User: Which surface of the target does this nanobody cover? The target is a Panacea domain-containing protein from Ligilactobacillus.

Target sequence: MYNVLKIVNWMRVKNKAELIENKDAEELTQMKAMKLLYYVQGVSLVYLKHRMFPDDILAWKYGPAVSKVHQEYQGQREIVGEVSENDIDDYNELSANSKVNDVLNTVWDSRHHSS

Starting binder sequence: QVQLQESGGGVVGPGGSLRLACAFSGRVSSIQVSAWFRQTPGEERDFVAAILRPINITSYGDFVEGRFTITRDNAKNTVNLQMNFLKPEDTADYYCAAVRPNIDMDDPTYWGQGTQVTVSS

In silico complex, binder last:
């Protein structure tokens, strides 16, 4: 299992690359990241038979939520900003595990189908 | 609480087909992953298939070899297992299970009572 903030950093790095290459791309929001984390956990259970992260997914008024992520990005709607060397290290760590990378890309590629 | 009830089991010849259904009732909105397991007497339960809600992401046990298909009907709150090209080795009790997002797949939260599938010549 991984620290959930590393998984969010993978998403931030992934979205940053899209923002640089496509001016019409939208910046990842905290609320969208929470929804994607819900799917990361579900796809991990289906593909890998275990959780990706240990944190509980709570049912808040506006959808699924992870307390650690909310605390990290409190007060921010958009969460990408400037991507650091540490963010890139987290992206590379997760991407280097083929099974984890498959889960993350499955969720990321499906992000426009979920409601 | 979530209640699960299987149906559709029976006896079929080799190469035949059966369709199992699992009906969910109760607090079904808390269930993200649904699965089928099977068990022969004296053995541990084997993973058969799983499906995610609401995106239809699926996985299958290796022994399935493309012969089974798991599907979900959200309107009826059912999960189905279409079993084709059945072999004598598929003879088992088949169990529906439901997994909450805060636990691993090897310890599902809810189980049905089982439905027997027998494949005999």

Reply: It covers a largely hydrophobic helical stretch of the target, from Tyr38 to Tyr47, and neighbouring loop residues including Lys49, His50 and Arg51. All structures and binding outcomes here are computed, not measured. Numbering is sequential along each chain, with no antibody scheme. Each candidate is built on the reference, the best design so far.

User: The binder's Ala50, in CDR2, rests against target Val46. After mutating alanine 50 to aspartate, how does binding compare?

Reply: It is predicted to be far worse, and no reliable pose emerges. Burying a charge against valine is probably costly.

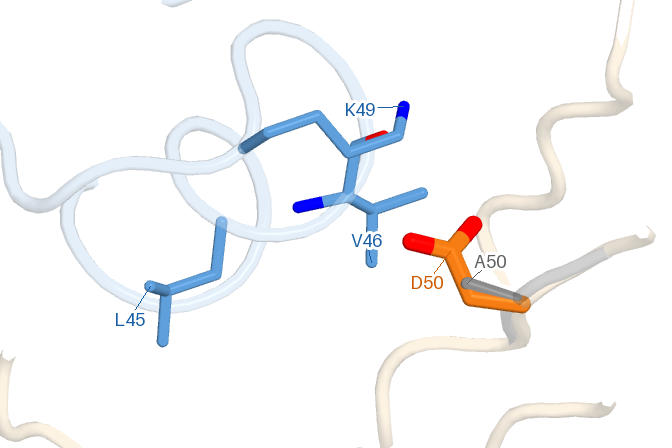
Alanine 50 to aspartate near target Leu45, Val46 and Lys49, with the old side chain gray, the new one orange and target residues blue. In every panel, a dashed line is a polar contact in that particular model; some don't hold up in repeat predictions, and the text doesn't count them.

User: Binder Val99, in CDR3, only grazes target Leu45. Does valine 99 to leucine strengthen binding?

Reply: Yes, predicted binding is stronger, and this becomes the reference. Leucine packs against Leu45, plausibly through its longer reach, while binder Met105 loses that contact. Binder Asn102 also changes hydrogen-bond partners, so the gain may not be purely local.

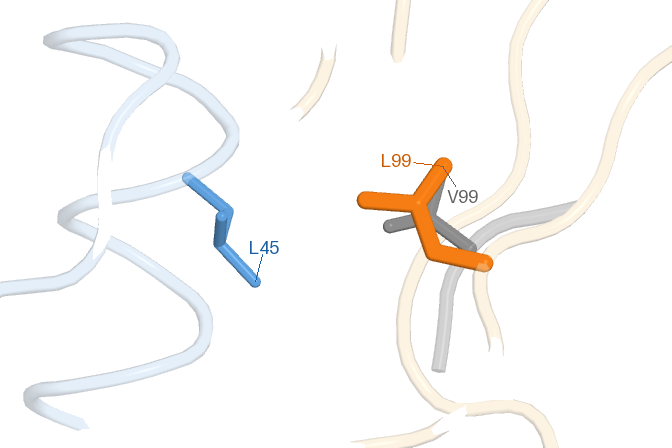
Valine 99 to leucine beside target Leu45.

User: Binder Asp104, in CDR3, lies against target His50 and Arg51, forming a salt bridge and a backbone hydrogen bond with the arginine. Claim: aspartate 104 to glycine leaves binding about equal. True or false?

Reply: False; the candidate is predicted to bind far worse and has no dependable pose. Glycine removes the charge pairing and may also loosen the loop.

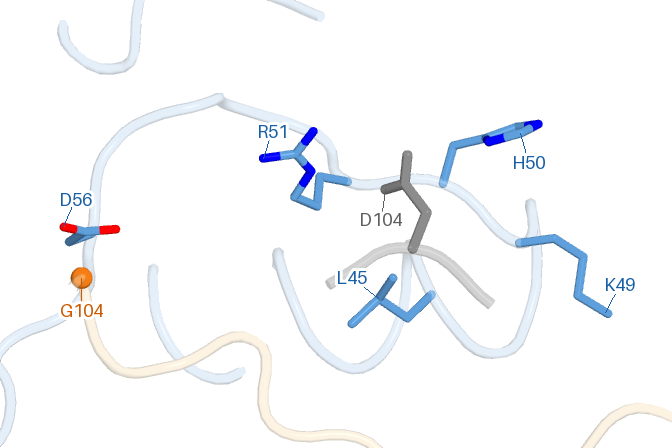
Aspartate 104 to glycine near target His50 and Arg51.

User: Binder Leu52, in CDR2, sits on target Gly42 and Val43. Would leucine 52 to isoleucine make any difference?

Reply: Yes, modelled binding is much weaker, with no convincing pose. Isoleucine branches closer to the backbone, which may fit poorly against this helix.

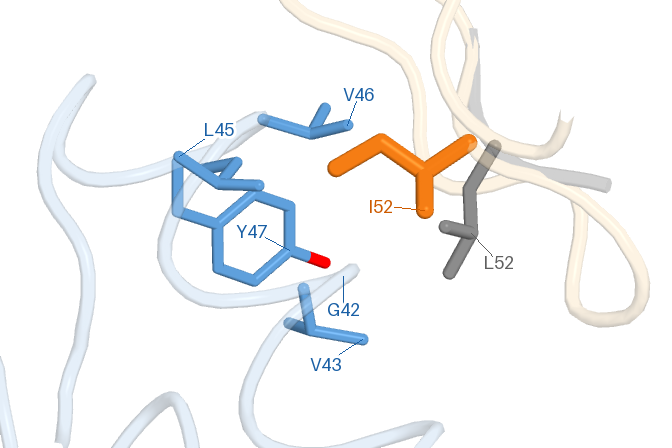
Leucine 52 to isoleucine near target Gly42, Val43 and Val46.

User: With alanine 50 to leucine, at the binder position touching target Val46, how does the candidate compare?

Reply: It is expected to bind far worse, and its placement is uncertain. Since both a charged and a hydrophobic replacement fare badly, the likely limit is space.

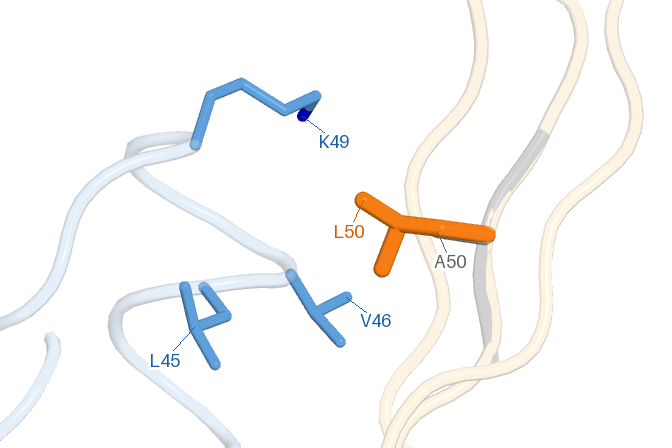
Alanine 50 to leucine near target Leu45, Val46 and Lys49.

User: Does leucine 52 to phenylalanine, at the binder's contact with target Gly42 and Val43, strengthen binding?

Reply: Yes, the prediction improves, and this becomes the reference. The ring keeps both contacts and adds target Tyr39, although binder Gln32 loses a hydrogen bond. Gly42 has no side chain, which probably leaves room for a flat ring.

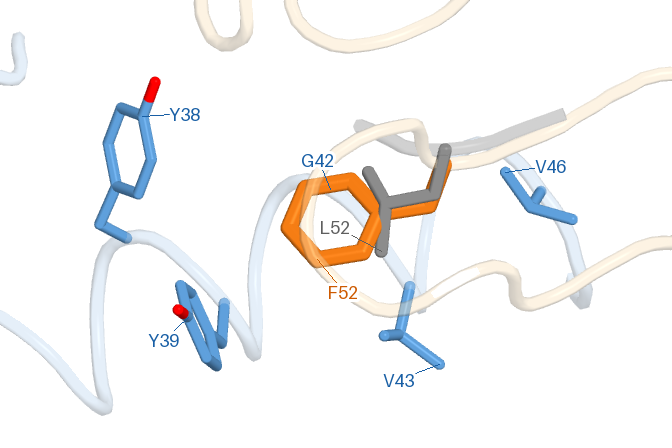
Leucine 52 to phenylalanine near target Tyr39, Gly42 and Val43.

User: Binder Met105, in CDR3, packs against target Lys49, and their backbones share a hydrogen bond. True or false: methionine 105 to aspartate binds about as well as the reference?

Reply: False; predicted binding is far worse. Aspartate makes no lasting contact, and binder Asn102 and Asp104 lose hydrogen bonds to target Arg51. Methionine probably suits the hydrocarbon part of the lysine, helping to seat the loop.

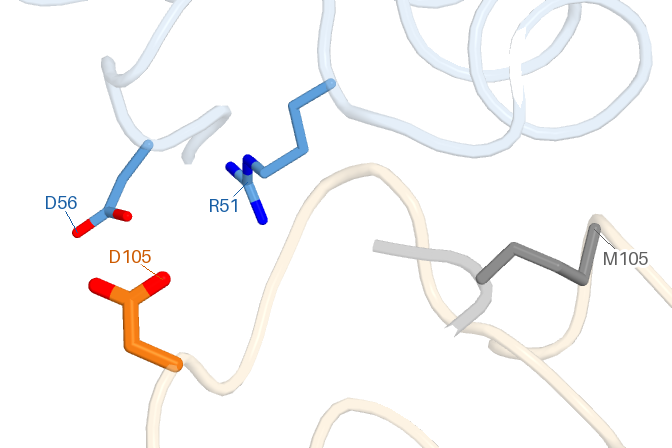
Methionine 105 to aspartate, shown with target Arg51 and Asp56.

User: Binder Phe52 covers target Tyr39, Gly42 and Val43. Would phenylalanine 52 to valine change binding?

Reply: Yes, it is predicted to weaken. Valine touches Gly42 and Val46 but loses Tyr39 and Val43, so it seems too short to cover the patch.

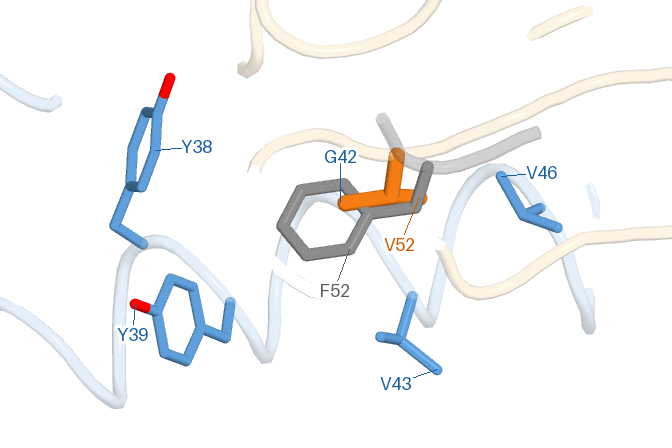
Phenylalanine 52 to valine near target Tyr39, Gly42, Val43 and Val46.

User: Binder Val33, in CDR1, contacts target Gly42, Leu45 and Val46. How does valine 33 to arginine compare?

Reply: It is computed to bind far worse, without a trustworthy pose. A long, charged side chain probably cannot fit this snug hydrophobic spot.

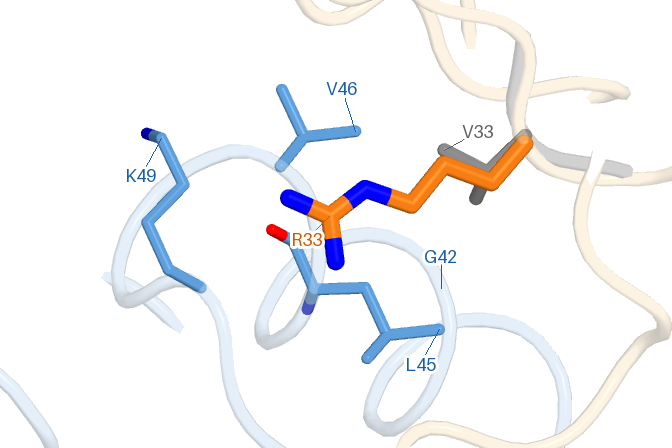
Valine 33 to arginine near target Gly42, Leu45 and Val46.

User: Binder Ile55, in CDR2, touches target Tyr39, while Pro101, in CDR3, skims target Gln41, Leu45, Arg51 and Ile57. Do isoleucine 55 to leucine and proline 101 to leucine together strengthen binding?

Reply: Yes, predicted binding is much stronger, and both mutations enter the reference. Leu55 keeps Tyr39 and reaches target Ser110 and His113, while Leu101 packs against target Tyr38, Gln41 and Ile57. The broader coverage probably outweighs a few contacts lost elsewhere, but neither mutation can be credited alone.

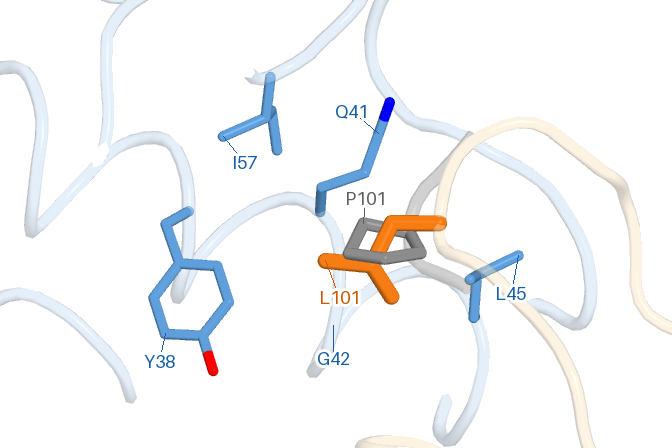
Proline 101 to leucine near target Tyr38, Gln41 and Ile57.

User: In the binder's CDR3, Leu99 now has no persistent target contact, and Asp106 just brushes target Lys49. True or false: leucine 99 to phenylalanine with aspartate 106 to asparagine binds about equally?

Reply: False; the pair is predicted to bind worse. Neither position gains a contact, and binder Leu101 loses target Ile57. A changed loop shape or the lost charge could be responsible; the contacts don't settle it.

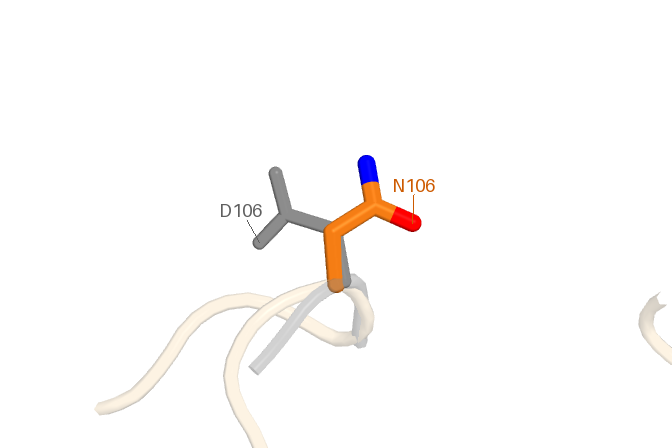
Aspartate 106 to asparagine, with no target residue close enough to be drawn.

User: Would methionine 105 to glutamate, where the binder holds target Lys49 by packing and a backbone hydrogen bond, alter binding?

Reply: Yes, modelled binding is far weaker. Glutamate finds no stable contact, and binder Leu101, Asn102 and Asp104 each lose one. As with aspartate, opposite charge apparently cannot replace hydrophobic packing against this lysine.

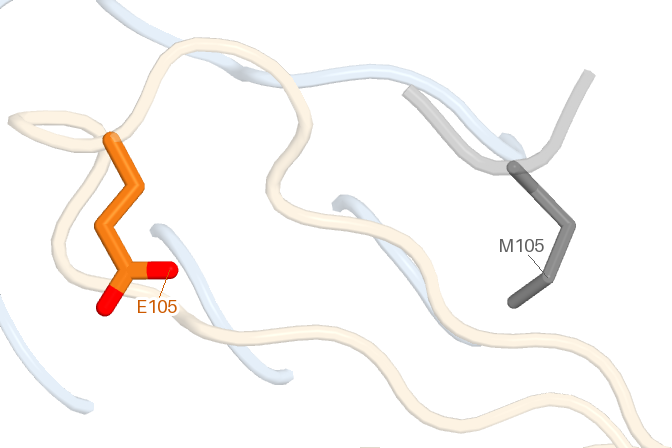
Methionine 105 to glutamate, with no target residue close enough to be drawn.

User: Binder Pro54, in CDR2, lies on target Tyr38 and Tyr39, while Leu99 has no regular target partner. How does proline 54 to aspartate with leucine 99 to valine compare?

Reply: It is predicted to bind worse. Asp54 packs against and hydrogen-bonds to Tyr38 but loses Tyr39, Val99 only grazes target Leu45, and binder Leu101 loses target Ile57. Either mutation could contribute, especially as valine 99 already ranks below leucine.

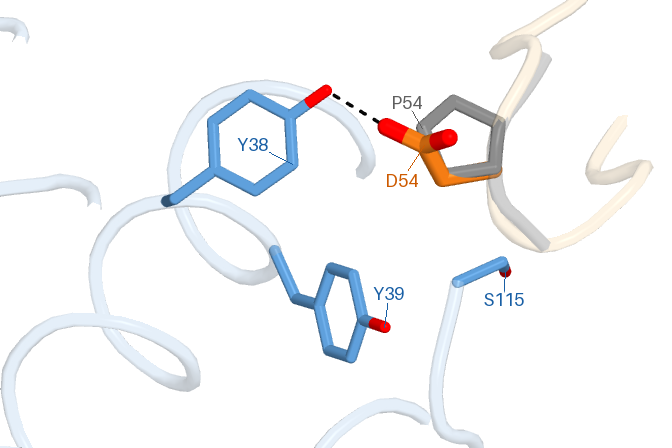
Proline 54 to aspartate near target Tyr38, Tyr39 and Ser115.

User: Binder Leu55 touches target Tyr39, Ser110 and His113. Does leucine 55 to serine strengthen binding?

Reply: No, predicted binding is much weaker and the pose shifts. Serine scarcely reaches Tyr39, suggesting that hydrophobic bulk here helps hold the binder in place.

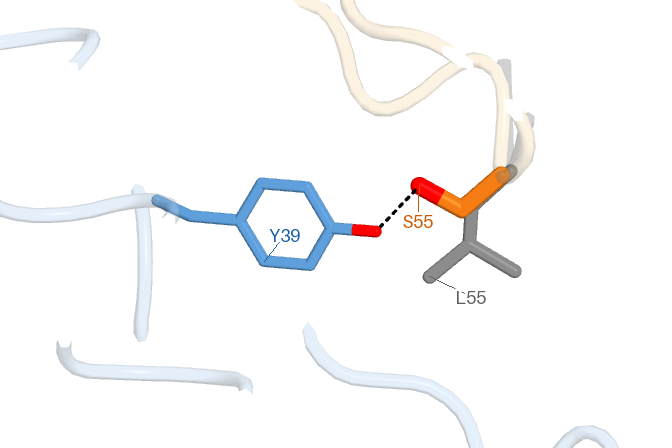
Leucine 55 to serine, shown with target Tyr39.

User: Binder Asn102, in CDR3, hydrogen-bonds through its backbone to target Arg51. True or false: asparagine 102 to leucine binds about equally?

Reply: False; it is expected to bind far worse. Leucine gains packing against target Tyr38, Ile57 and Pro64, but the bond to Arg51 goes, and binder Asp104 loses its His50 contact and its hydrogen bond to the Arg51 backbone. The loop seems to rearrange, giving up polar anchors that the new packing cannot replace.

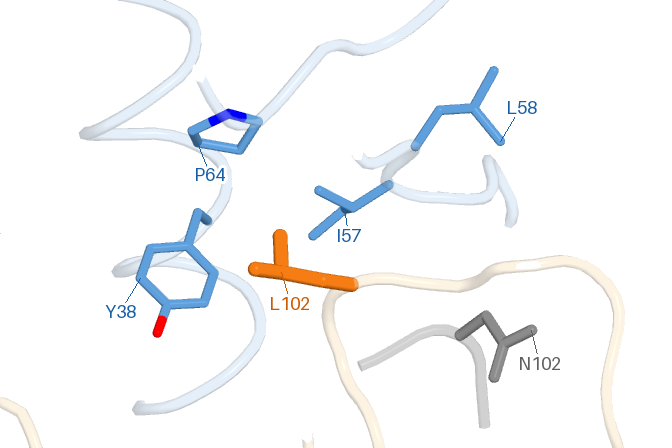
Asparagine 102 to leucine, shown with target Tyr38, Ile57 and Pro64.

User: Binder Phe52 now spans target Tyr38, Tyr39, Gly42 and Val43, and Ile103, in CDR3, lightly touches target Leu45 and Arg51. Would phenylalanine 52 to tyrosine with isoleucine 103 to methionine change binding?

Reply: Yes, it is far weaker in the prediction. Tyr52 swaps packing on Tyr38 for a hydrogen bond to its backbone, binder Pro54 loses Tyr38, and Met103 stays peripheral. Burying the hydroxyl may be costly, but the two mutations cannot be separated.

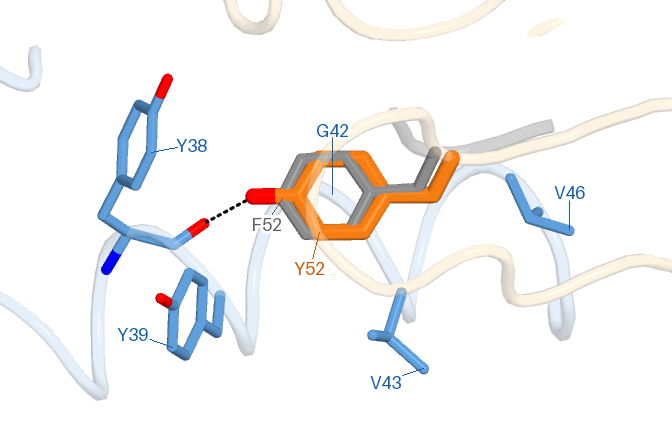
Phenylalanine 52 to tyrosine near target Tyr38, Tyr39, Gly42 and Val43.

User: How does phenylalanine 52 to isoleucine alone compare, at that same binder contact with target Tyr38, Tyr39, Gly42 and Val43?

Reply: Predicted binding is far worse, with no well-defined pose. Isoleucine and valine both branch near the backbone, which seems to suit this site poorly, though the contacts don't explain why valine costs less.

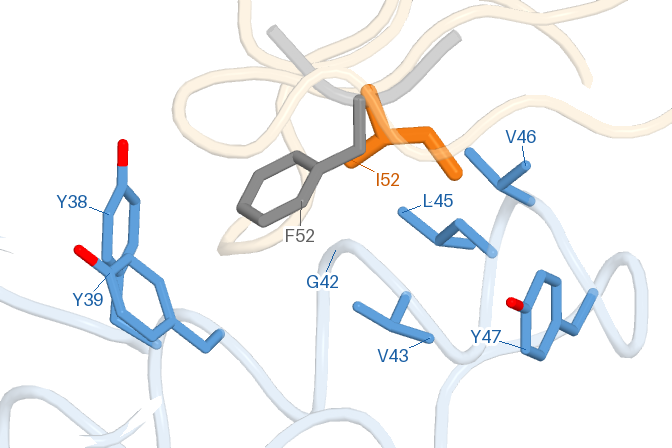
Phenylalanine 52 to isoleucine near target Tyr38, Tyr39, Gly42 and Val43.

User: In the binder's CDR2, Pro54 touches target Tyr38 and Tyr39, and Ile57 touches target Val43, Tyr47 and Thr106. Do proline 54 to alanine and isoleucine 57 to valine strengthen binding?

Reply: No, predicted binding stays about the same, so the reference is kept. Ala54 retains both tyrosines, and Val57 trades Thr106 for Val46. The smaller nonpolar residues apparently preserve enough packing.

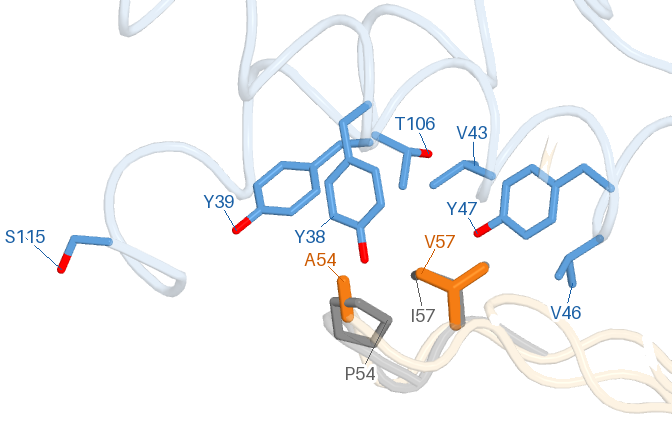
Proline 54 to alanine and isoleucine 57 to valine near target Tyr38, Tyr39, Val43, Val46 and Tyr47.

User: Which design is best overall?

Reply: The one carrying valine 99 to leucine, leucine 52 to phenylalanine, isoleucine 55 to leucine and proline 101 to leucine. It is predicted to bind far better than the start, with a confidently modelled interface.

Final binder sequence: QVQLQESGGGVVGPGGSLRLACAFSGRVSSIQVSAWFRQTPGEERDFVAAIFRPLNITSYGDFVEGRFTITRDNAKNTVNLQMNFLKPEDTADYYCAALRLNIDMDDPTYWGQGTQVTVSS

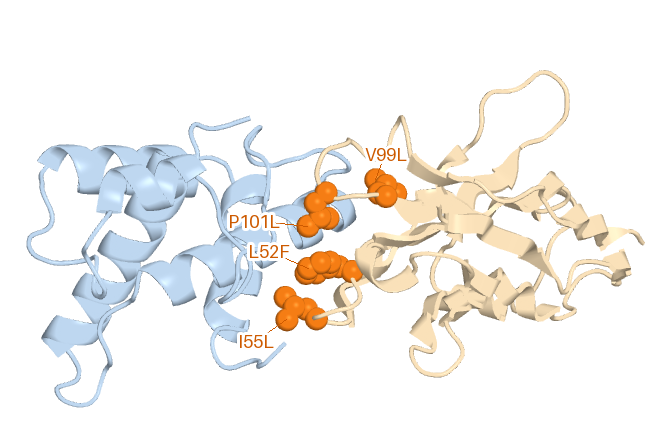
The whole final complex, with the target pale blue, the binder pale orange and side chains that differ from the start as orange spheres.

User: What does this target want from a binder?

Reply: The predictions favor close-fitting hydrophobic cover of the target helix: phenylalanine at binder position 52 over Gly42, leucines at 55 and 101 beside Tyr39 and Tyr38, and compact Val33 and Ala50 against Leu45 and Val46. Leucine is also favored at 99, despite having no lasting contact in the final design, while 54 and 57 tolerate smaller nonpolar residues.

Along the target loop, they favor binder Asp104 paired with Arg51, Asn102 with its backbone bonded to that arginine, and Met105 against Lys49. Binder Phe47 and Ser59 also contact Lys49, and Gln32 bonds to Tyr38, though these positions are untested.

They argue against extra bulk or charge at binder positions 33 and 50, isoleucine or valine at 52, a small polar residue at 55, acids at 105, and extra packing that costs CDR3 its hold on target Arg51.